The starting design is a 67-residue minibinder that rests a helix and three strands against the ribonuclease P protein component from Dermabacteraceae.

Starting design: QVEEITEEELDQVLELIQELLLDDDDDDDDVEVIIWFFQDGDSEYVSVIIIDKNGNPRVFYFRLRDQ

Target: MRWARHRLHTGDEFRAVTRGGVRSARSHVVVHLSLLSQGGDAPRVGFVVSKKIGNAVVRNRVTRRLREIVRPHLGTFPPGSAIVLRALPGIDEQPFAALRADVDAALAAAERKLSRRREDA

The binder's first strand pairs with a target strand, its Ile35 and Phe37 bonding backbone to backbone with target Phe47 and Val45. Between them, binder Trp36 lies across the target's sheet. On the binder's helix, Glu7 and Asp11 form salt bridges with target arginines, and Gln18 hydrogen-bonds to target Arg59 and Asn60. All structures and outcomes here are a model's predictions, untested by experiment.

Round 1. With L22D+F37T, is binding to the target tightened or loosened?

Result: Neither, by prediction. Helix residue 22 trades target Lys51 for a salt bridge with target Arg59, while Thr37 keeps the strand pairing but loses target Phe47 and Arg67. A gain and a loss may cancel, and the start remains the running best.

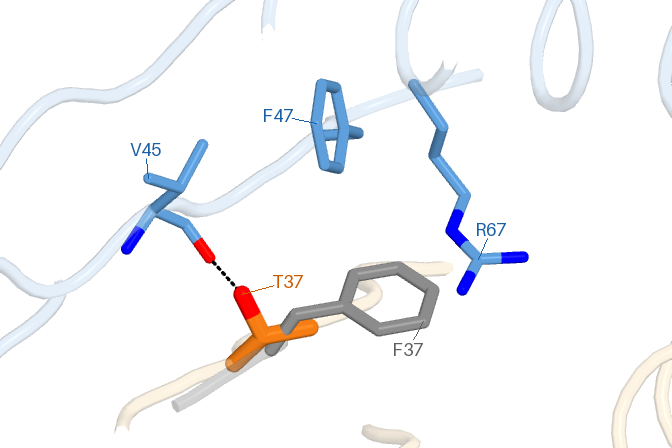
F37T beside target Val45, Phe47 and Arg67, with the old side chain gray, the new orange and target residues blue. Here and below, any dashes link polar atoms that lie close in one sampled model; the text follows the consensus of the predictions, so the two can differ.

Round 2. Would the binder bind better or worse after D26E+F37P?

Result: Far worse, the model predicts, and no reliable pose emerges. Loop residue Asp26 has no steady contact to lose. Proline lacks a backbone NH, so Pro37 probably disrupts pairing with target Val45.

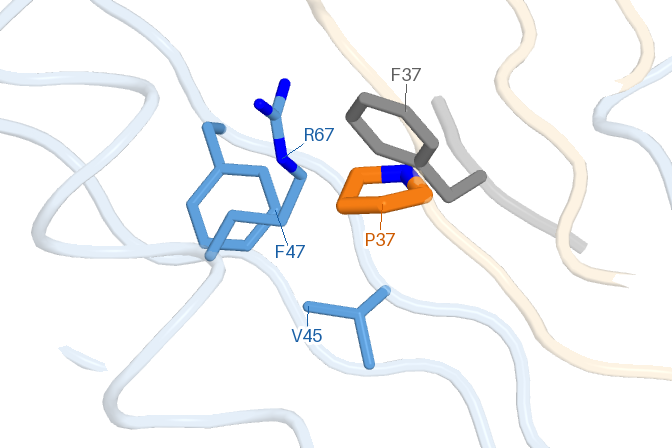
F37P beside target Val45, Phe47 and Arg67.

Round 3. Does binding get worse or better with the Q18E+I34L variant?

Result: Predicted binding is worse. The binder cannot be placed confidently, leaving it unclear whether the trouble lies in Gln18's hydrogen bonds or Ile34's fit against target Phe14 and Val48.

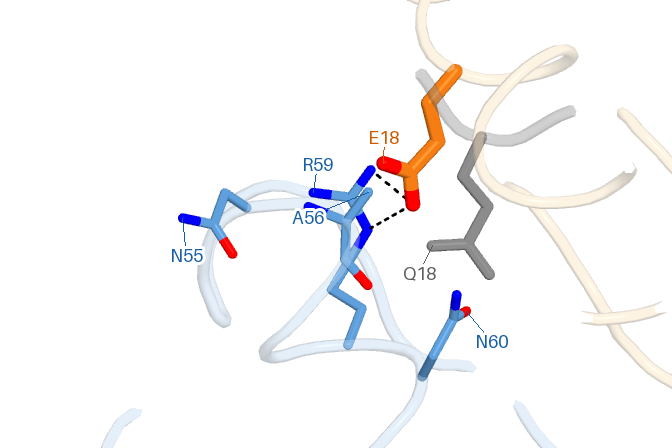
Q18E with target Asn55, Ala56, Arg59 and Asn60.

Round 4. After I35V+Y61N, does binding go down?

Result: No, it is expected to stay level. Val35 keeps the backbone bond to target Phe47, and third-strand Asn61 still meets target Arg7 while adding target Trp3. Neither mutation is kept.

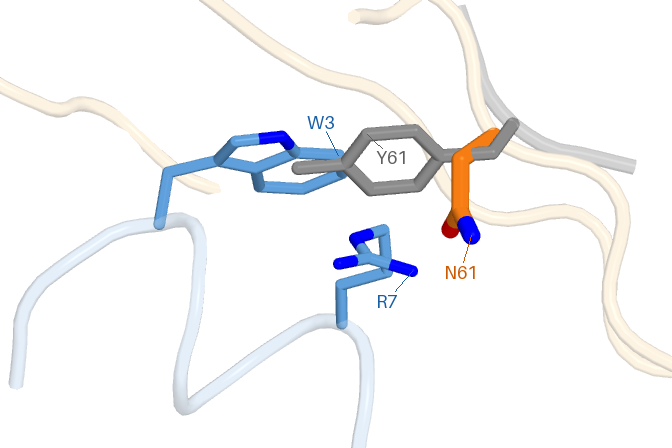
Y61N near target Trp3 and Arg7.

Round 5. Does D29Y+E32D tighten or loosen binding?

Result: Seemingly neither, as modelled, so the running best stands. The shorter Asp32 loses the salt bridge to target Arg86, perhaps offset by loop residue Tyr29 settling against target Lys51.

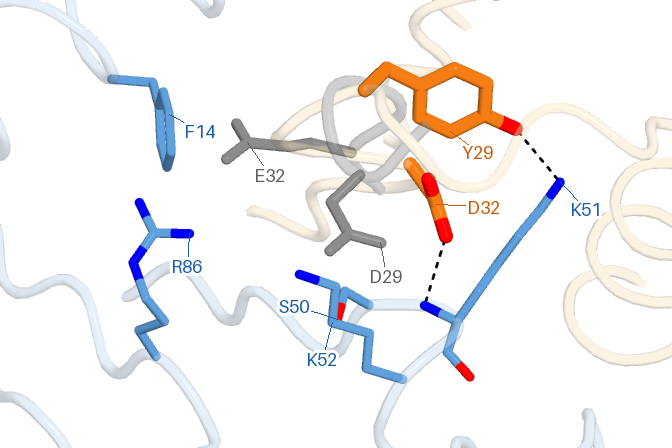
D29Y+E32D with target Phe14, Lys51 and Arg86.

Round 6. Would binding be better or worse after L22D+D26E?

Result: Better, by prediction, and this becomes the running best. Where Leu22 leans on target Lys51, Asp22 pairs with target Arg59 and hydrogen-bonds to target Ala56's backbone. Glu26 only grazes target Lys51, so the new acid in this basic patch is the likelier cause.

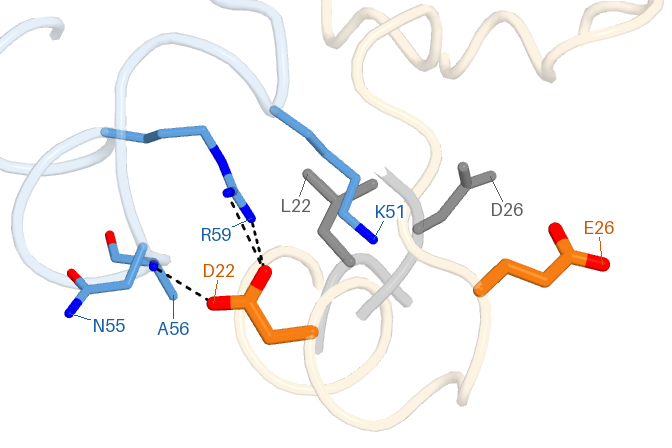
L22D+D26E near target Lys51, Asn55, Ala56 and Arg59, with the old binder overlaid on the new pose.

Round 7. Is binding worse or better with E15L+Q39I?

Result: Worse, in the model. Helix residue Leu15 gains nonpolar contact with target Ala56 and Val57, but residue 39 slips from target Ala42. A backbone bond between binder Val33 and target Val49 also disappears, possibly outweighing the gain.

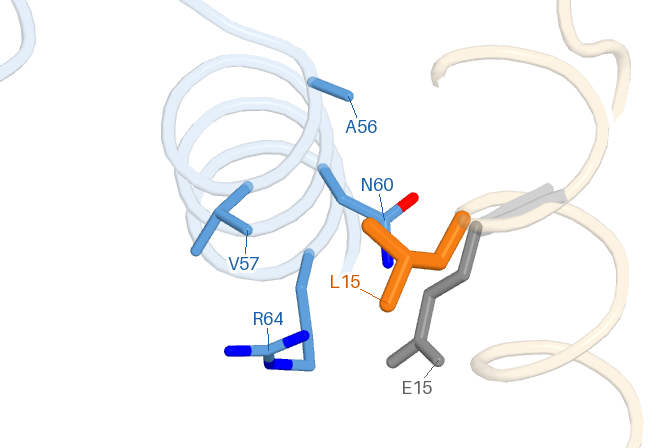
E15L with target Ala56, Val57, Asn60 and Arg64.

Round 8. After E7R+D22E, does binding weaken?

Result: Yes, predicted binding drops. Glu22 preserves Asp22's contacts, whereas Arg7 forfeits the salt bridge to target Arg67. Reversing a charge beside the target's arginine-rich helix is the likelier culprit.

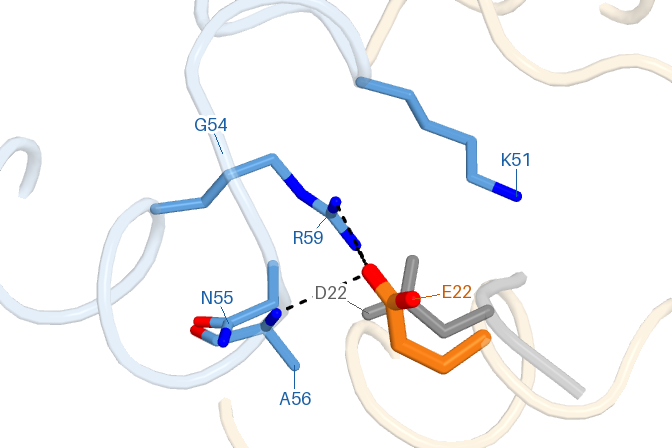
D22E near target Asn55, Ala56 and Arg59.

Round 9. With Q18K+D40Q, is binding tightened or loosened?

Result: Loosened, by the look of the model. Residue 40 hardly reaches the target before or after. Lys18 still lies against target Ala56 and Arg59 but lacks glutamine's hydrogen bonds to the latter, which may explain the drop.

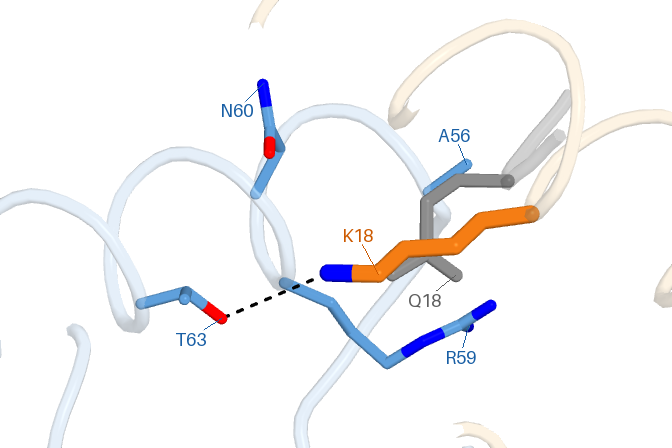
Q18K with target Ala56, Arg59, Asn60 and Thr63.

Round 10. Would the binder bind better or worse after E19N+D22E+I34L+Y45H?

Result: Worse, the prediction suggests. Asn19 and His45 make only glancing contact, and Glu22 keeps its salt bridge. Leu34 shifts from target Val48 to Gly46, and binder Val33 loses its backbone bond, hinting that leucine unsettles the paired strands.

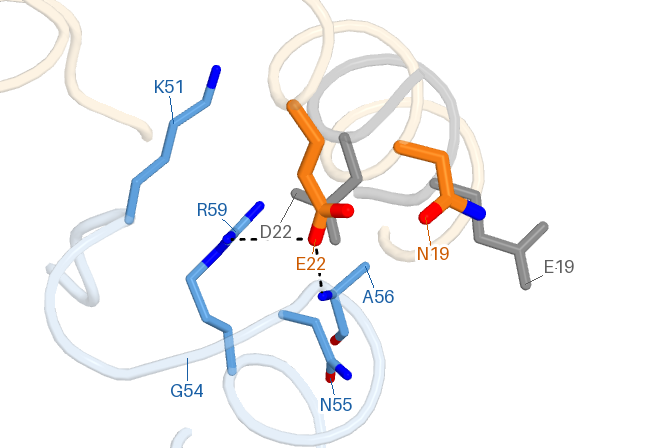
D22E+E19N near target Asn55, Ala56 and Arg59.

Round 11. Does binding get worse or better with W36Y+V59T?

Result: Most likely neither, as computed, and the pair is dropped. Tyr36 gives up target Phe14, Ala82 and Val84, but a hydrogen bond to target Glu13 may compensate. Binder residue 59 has no steady contact either way.

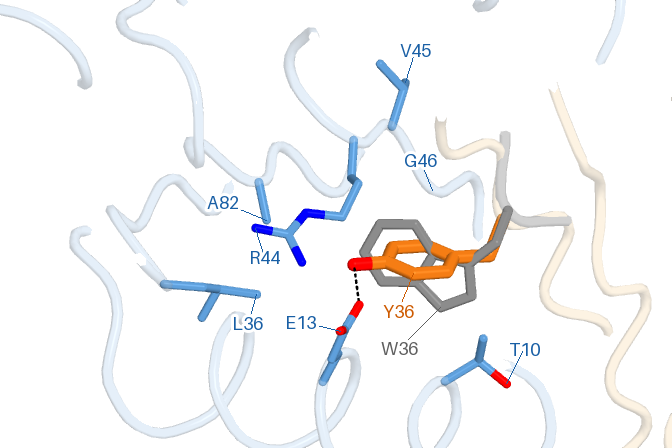
W36Y among target Thr10, Glu13, Arg44 and Ala82.

Round 12. After V31A+E32D+F37A+Y45L, does binding go down?

Result: Yes, predicted binding falls sharply, with no dependable pose. The mutations shorten side chains that meet target Lys51, Arg86, Phe47 and Arg67. Losing Phe37's ring plausibly matters, though its share cannot be separated.

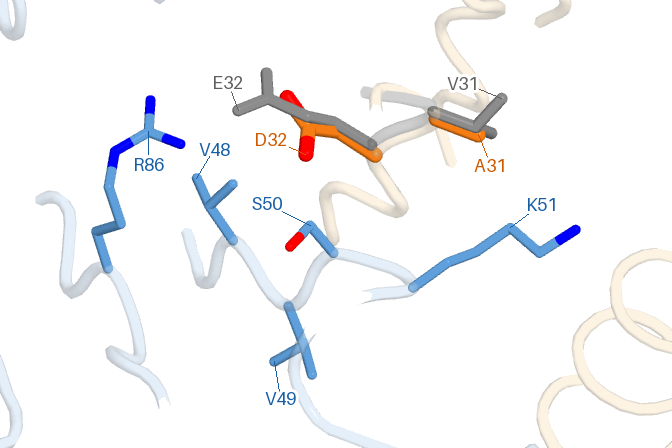
E32D+V31A beside target Val48, Ser50, Lys51 and Arg86.

Round 13. Is binding tightened or loosened by E7D+I35M?

Result: Greatly loosened, by prediction. Asp7 retains the salt bridge to target Arg67, and Met35 keeps its backbone pairing while reaching target Thr63. These contacts do not explain the loss.

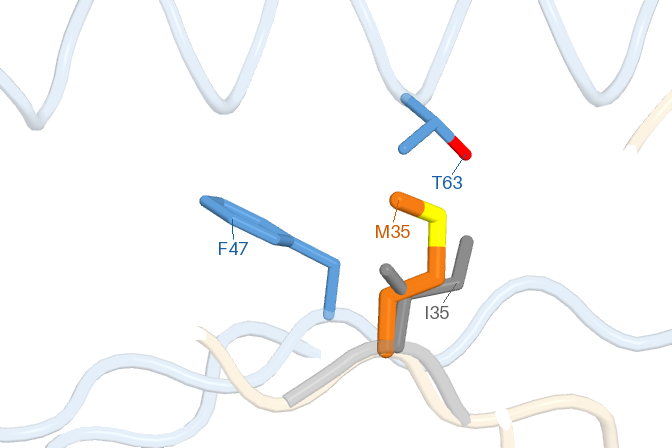
I35M beside target Phe47 and Thr63.

Round 14. Would binding be better or worse after E15L+Q18R?

Result: Better, as modelled, giving a new running best. Leu15 covers target Ala56, Val57 and Asn60, where glutamate scarcely makes contact. Arg18 hydrogen-bonds to target Asn60, Thr63 and the backbone of Arg59, apparently outweighing the nearby like charge. Since E15L also appears in the losing round 7, its partner mutation seems to matter.

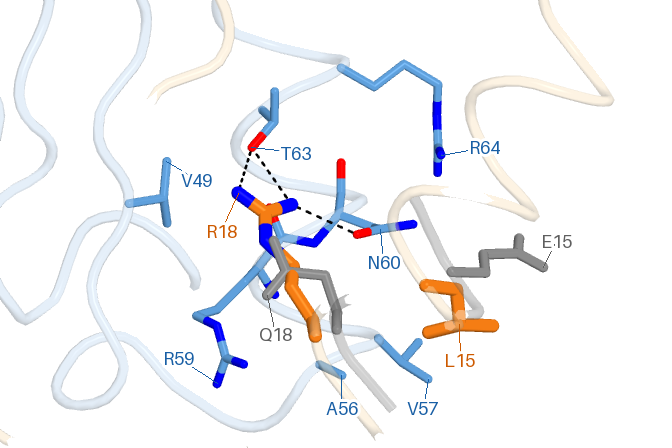
Q18R+E15L with target Ala56, Val57, Arg59, Asn60 and Thr63.

Round 15. Does the L16A+I34V+I35V+V59P variant bind worse or better?

Result: Better, the model suggests, and all four carry forward. Both valines preserve the isoleucines' contacts, Ala16 makes no steady contact, and Pro59 only brushes the target. Binder Ile51 and Gly55 newly engage target Phe14 and Arg15, so the sheet may sit more snugly.

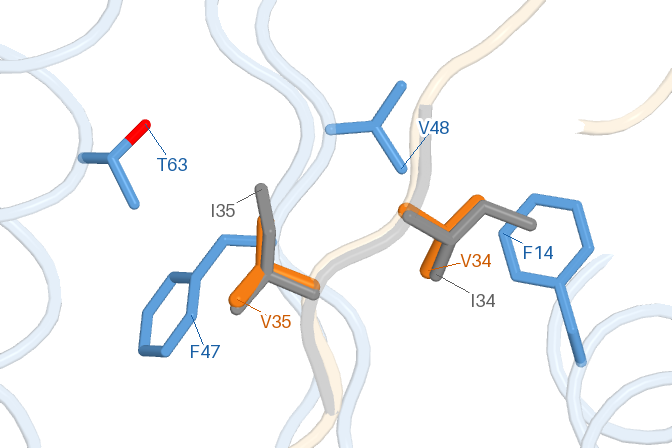
I35V+I34V beside target Phe14, Phe47, Val48 and Thr63.

Round 16. After R18W+E32I+F38E+I49V, does binding decline?

Result: Yes, it is predicted to. Trp18 loses hydrogen bonds to target Arg59 and Thr63, Ile32 cannot form a salt bridge with target Arg86, Glu38 leaves target His6, and Val49 recedes from target Thr10. Any of these could contribute.

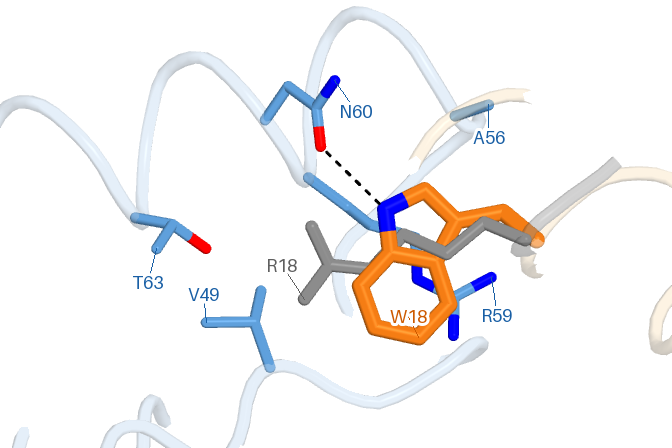
R18W with target Ala56, Arg59, Asn60 and Thr63.

Round 17. With L15T+E32W, is binding tightened or loosened?

Result: Loosened, as computed. Thr15 swaps nonpolar contact with target Ala56 and Val57 for a hydrogen bond to target Asn60. Trp32 spreads over target Phe14, Val48 and Arg86 but sacrifices the salt bridge. Together these seem poor trades.

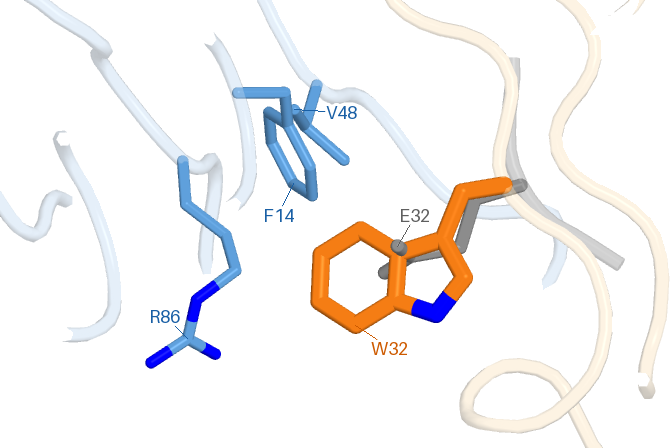
E32W against target Phe14, Val48 and Arg86.

Round 18. Would the binder bind better or worse after E7Q+D22E+F38L+Y61F?

Result: Neither; predicted binding is similar, and the running best stays. Gln7 replaces the salt bridge to target Arg67 with a hydrogen bond, and Leu38 keeps phenylalanine's contacts. Broader contact from Glu22 and Phe61 may balance the lost charge.

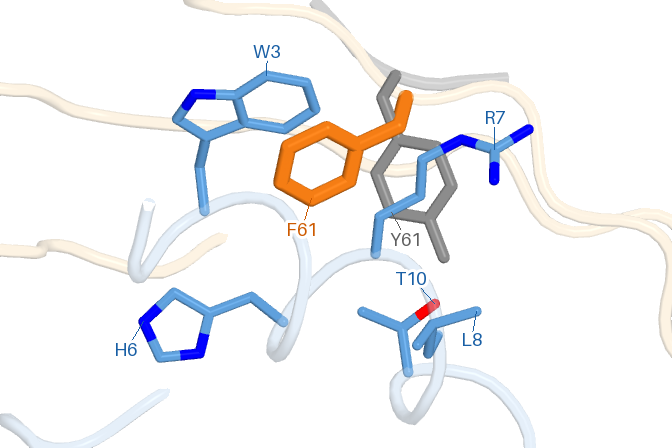
Y61F near target Trp3, His6, Arg7 and Thr10.

Round 19. Does binding get worse or better with V13K+Y61N?

Result: Better, by prediction, and both are kept. Asn61 settles against target Arg7, which tyrosine only skims, and binder Trp36 and Ser47 gain contact with target Thr10. Lys13 has no steady target contact, and round 4 includes Y61N without a gain, so the cause is uncertain.

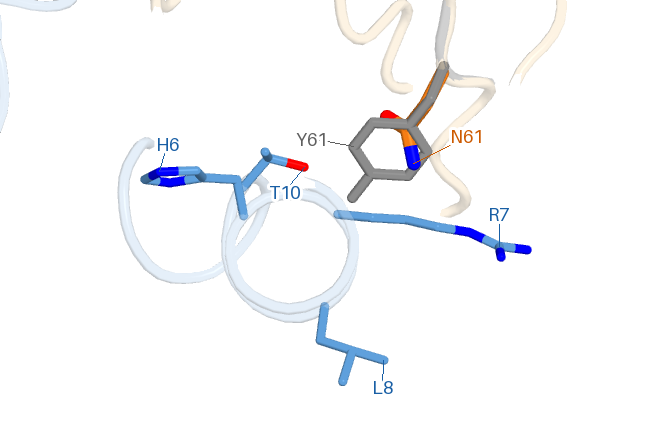
Y61N near target His6, Arg7, Leu8 and Thr10.

The overall best combines V13K+E15L+L16A+Q18R+L22D+D26E+I34V+I35V+V59P+Y61N and is predicted to bind far better than the start.

Final design: QVEEITEEELDQKLLAIRELLDDDDEDDDDVEVVVWFFQDGDSEYVSVIIIDKNGNPRPFNFRLRDQ

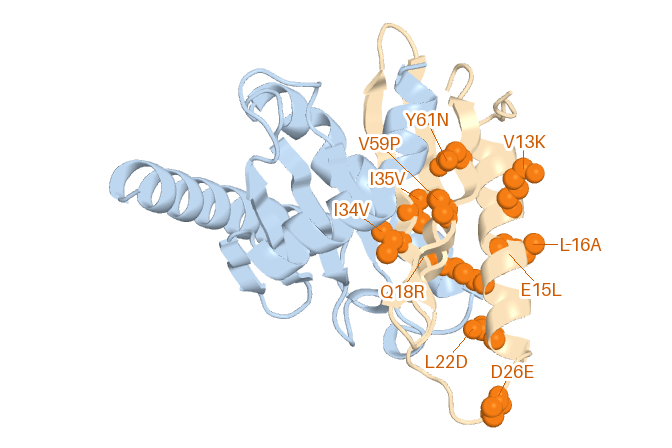
The final complex, with the target pale blue, the binder pale orange and side chains that differ from the start as orange spheres.

The predictions favor a binder strand whose positions 35 and 37 pair with target Phe47 and Val45. That strand does best with beta-branched valine or isoleucine at 34 and 35, an aromatic ring at 36, phenylalanine at 37, and glutamate at 32 to reach target Arg86. On the binder's helix, they favor acids at 7, 11 and 22 facing target Arg67, Arg64 and Arg59, leucine at 15 over target Ala56 and Val57, and a hydrogen-bonding arginine at 18.

Because mutations come in groups, the warnings are tentative. The predictions argue against proline or alanine at binder position 37, leucine at 34, a positive charge at 7, glutamate, lysine or tryptophan at 18, and the combination E7D+I35M.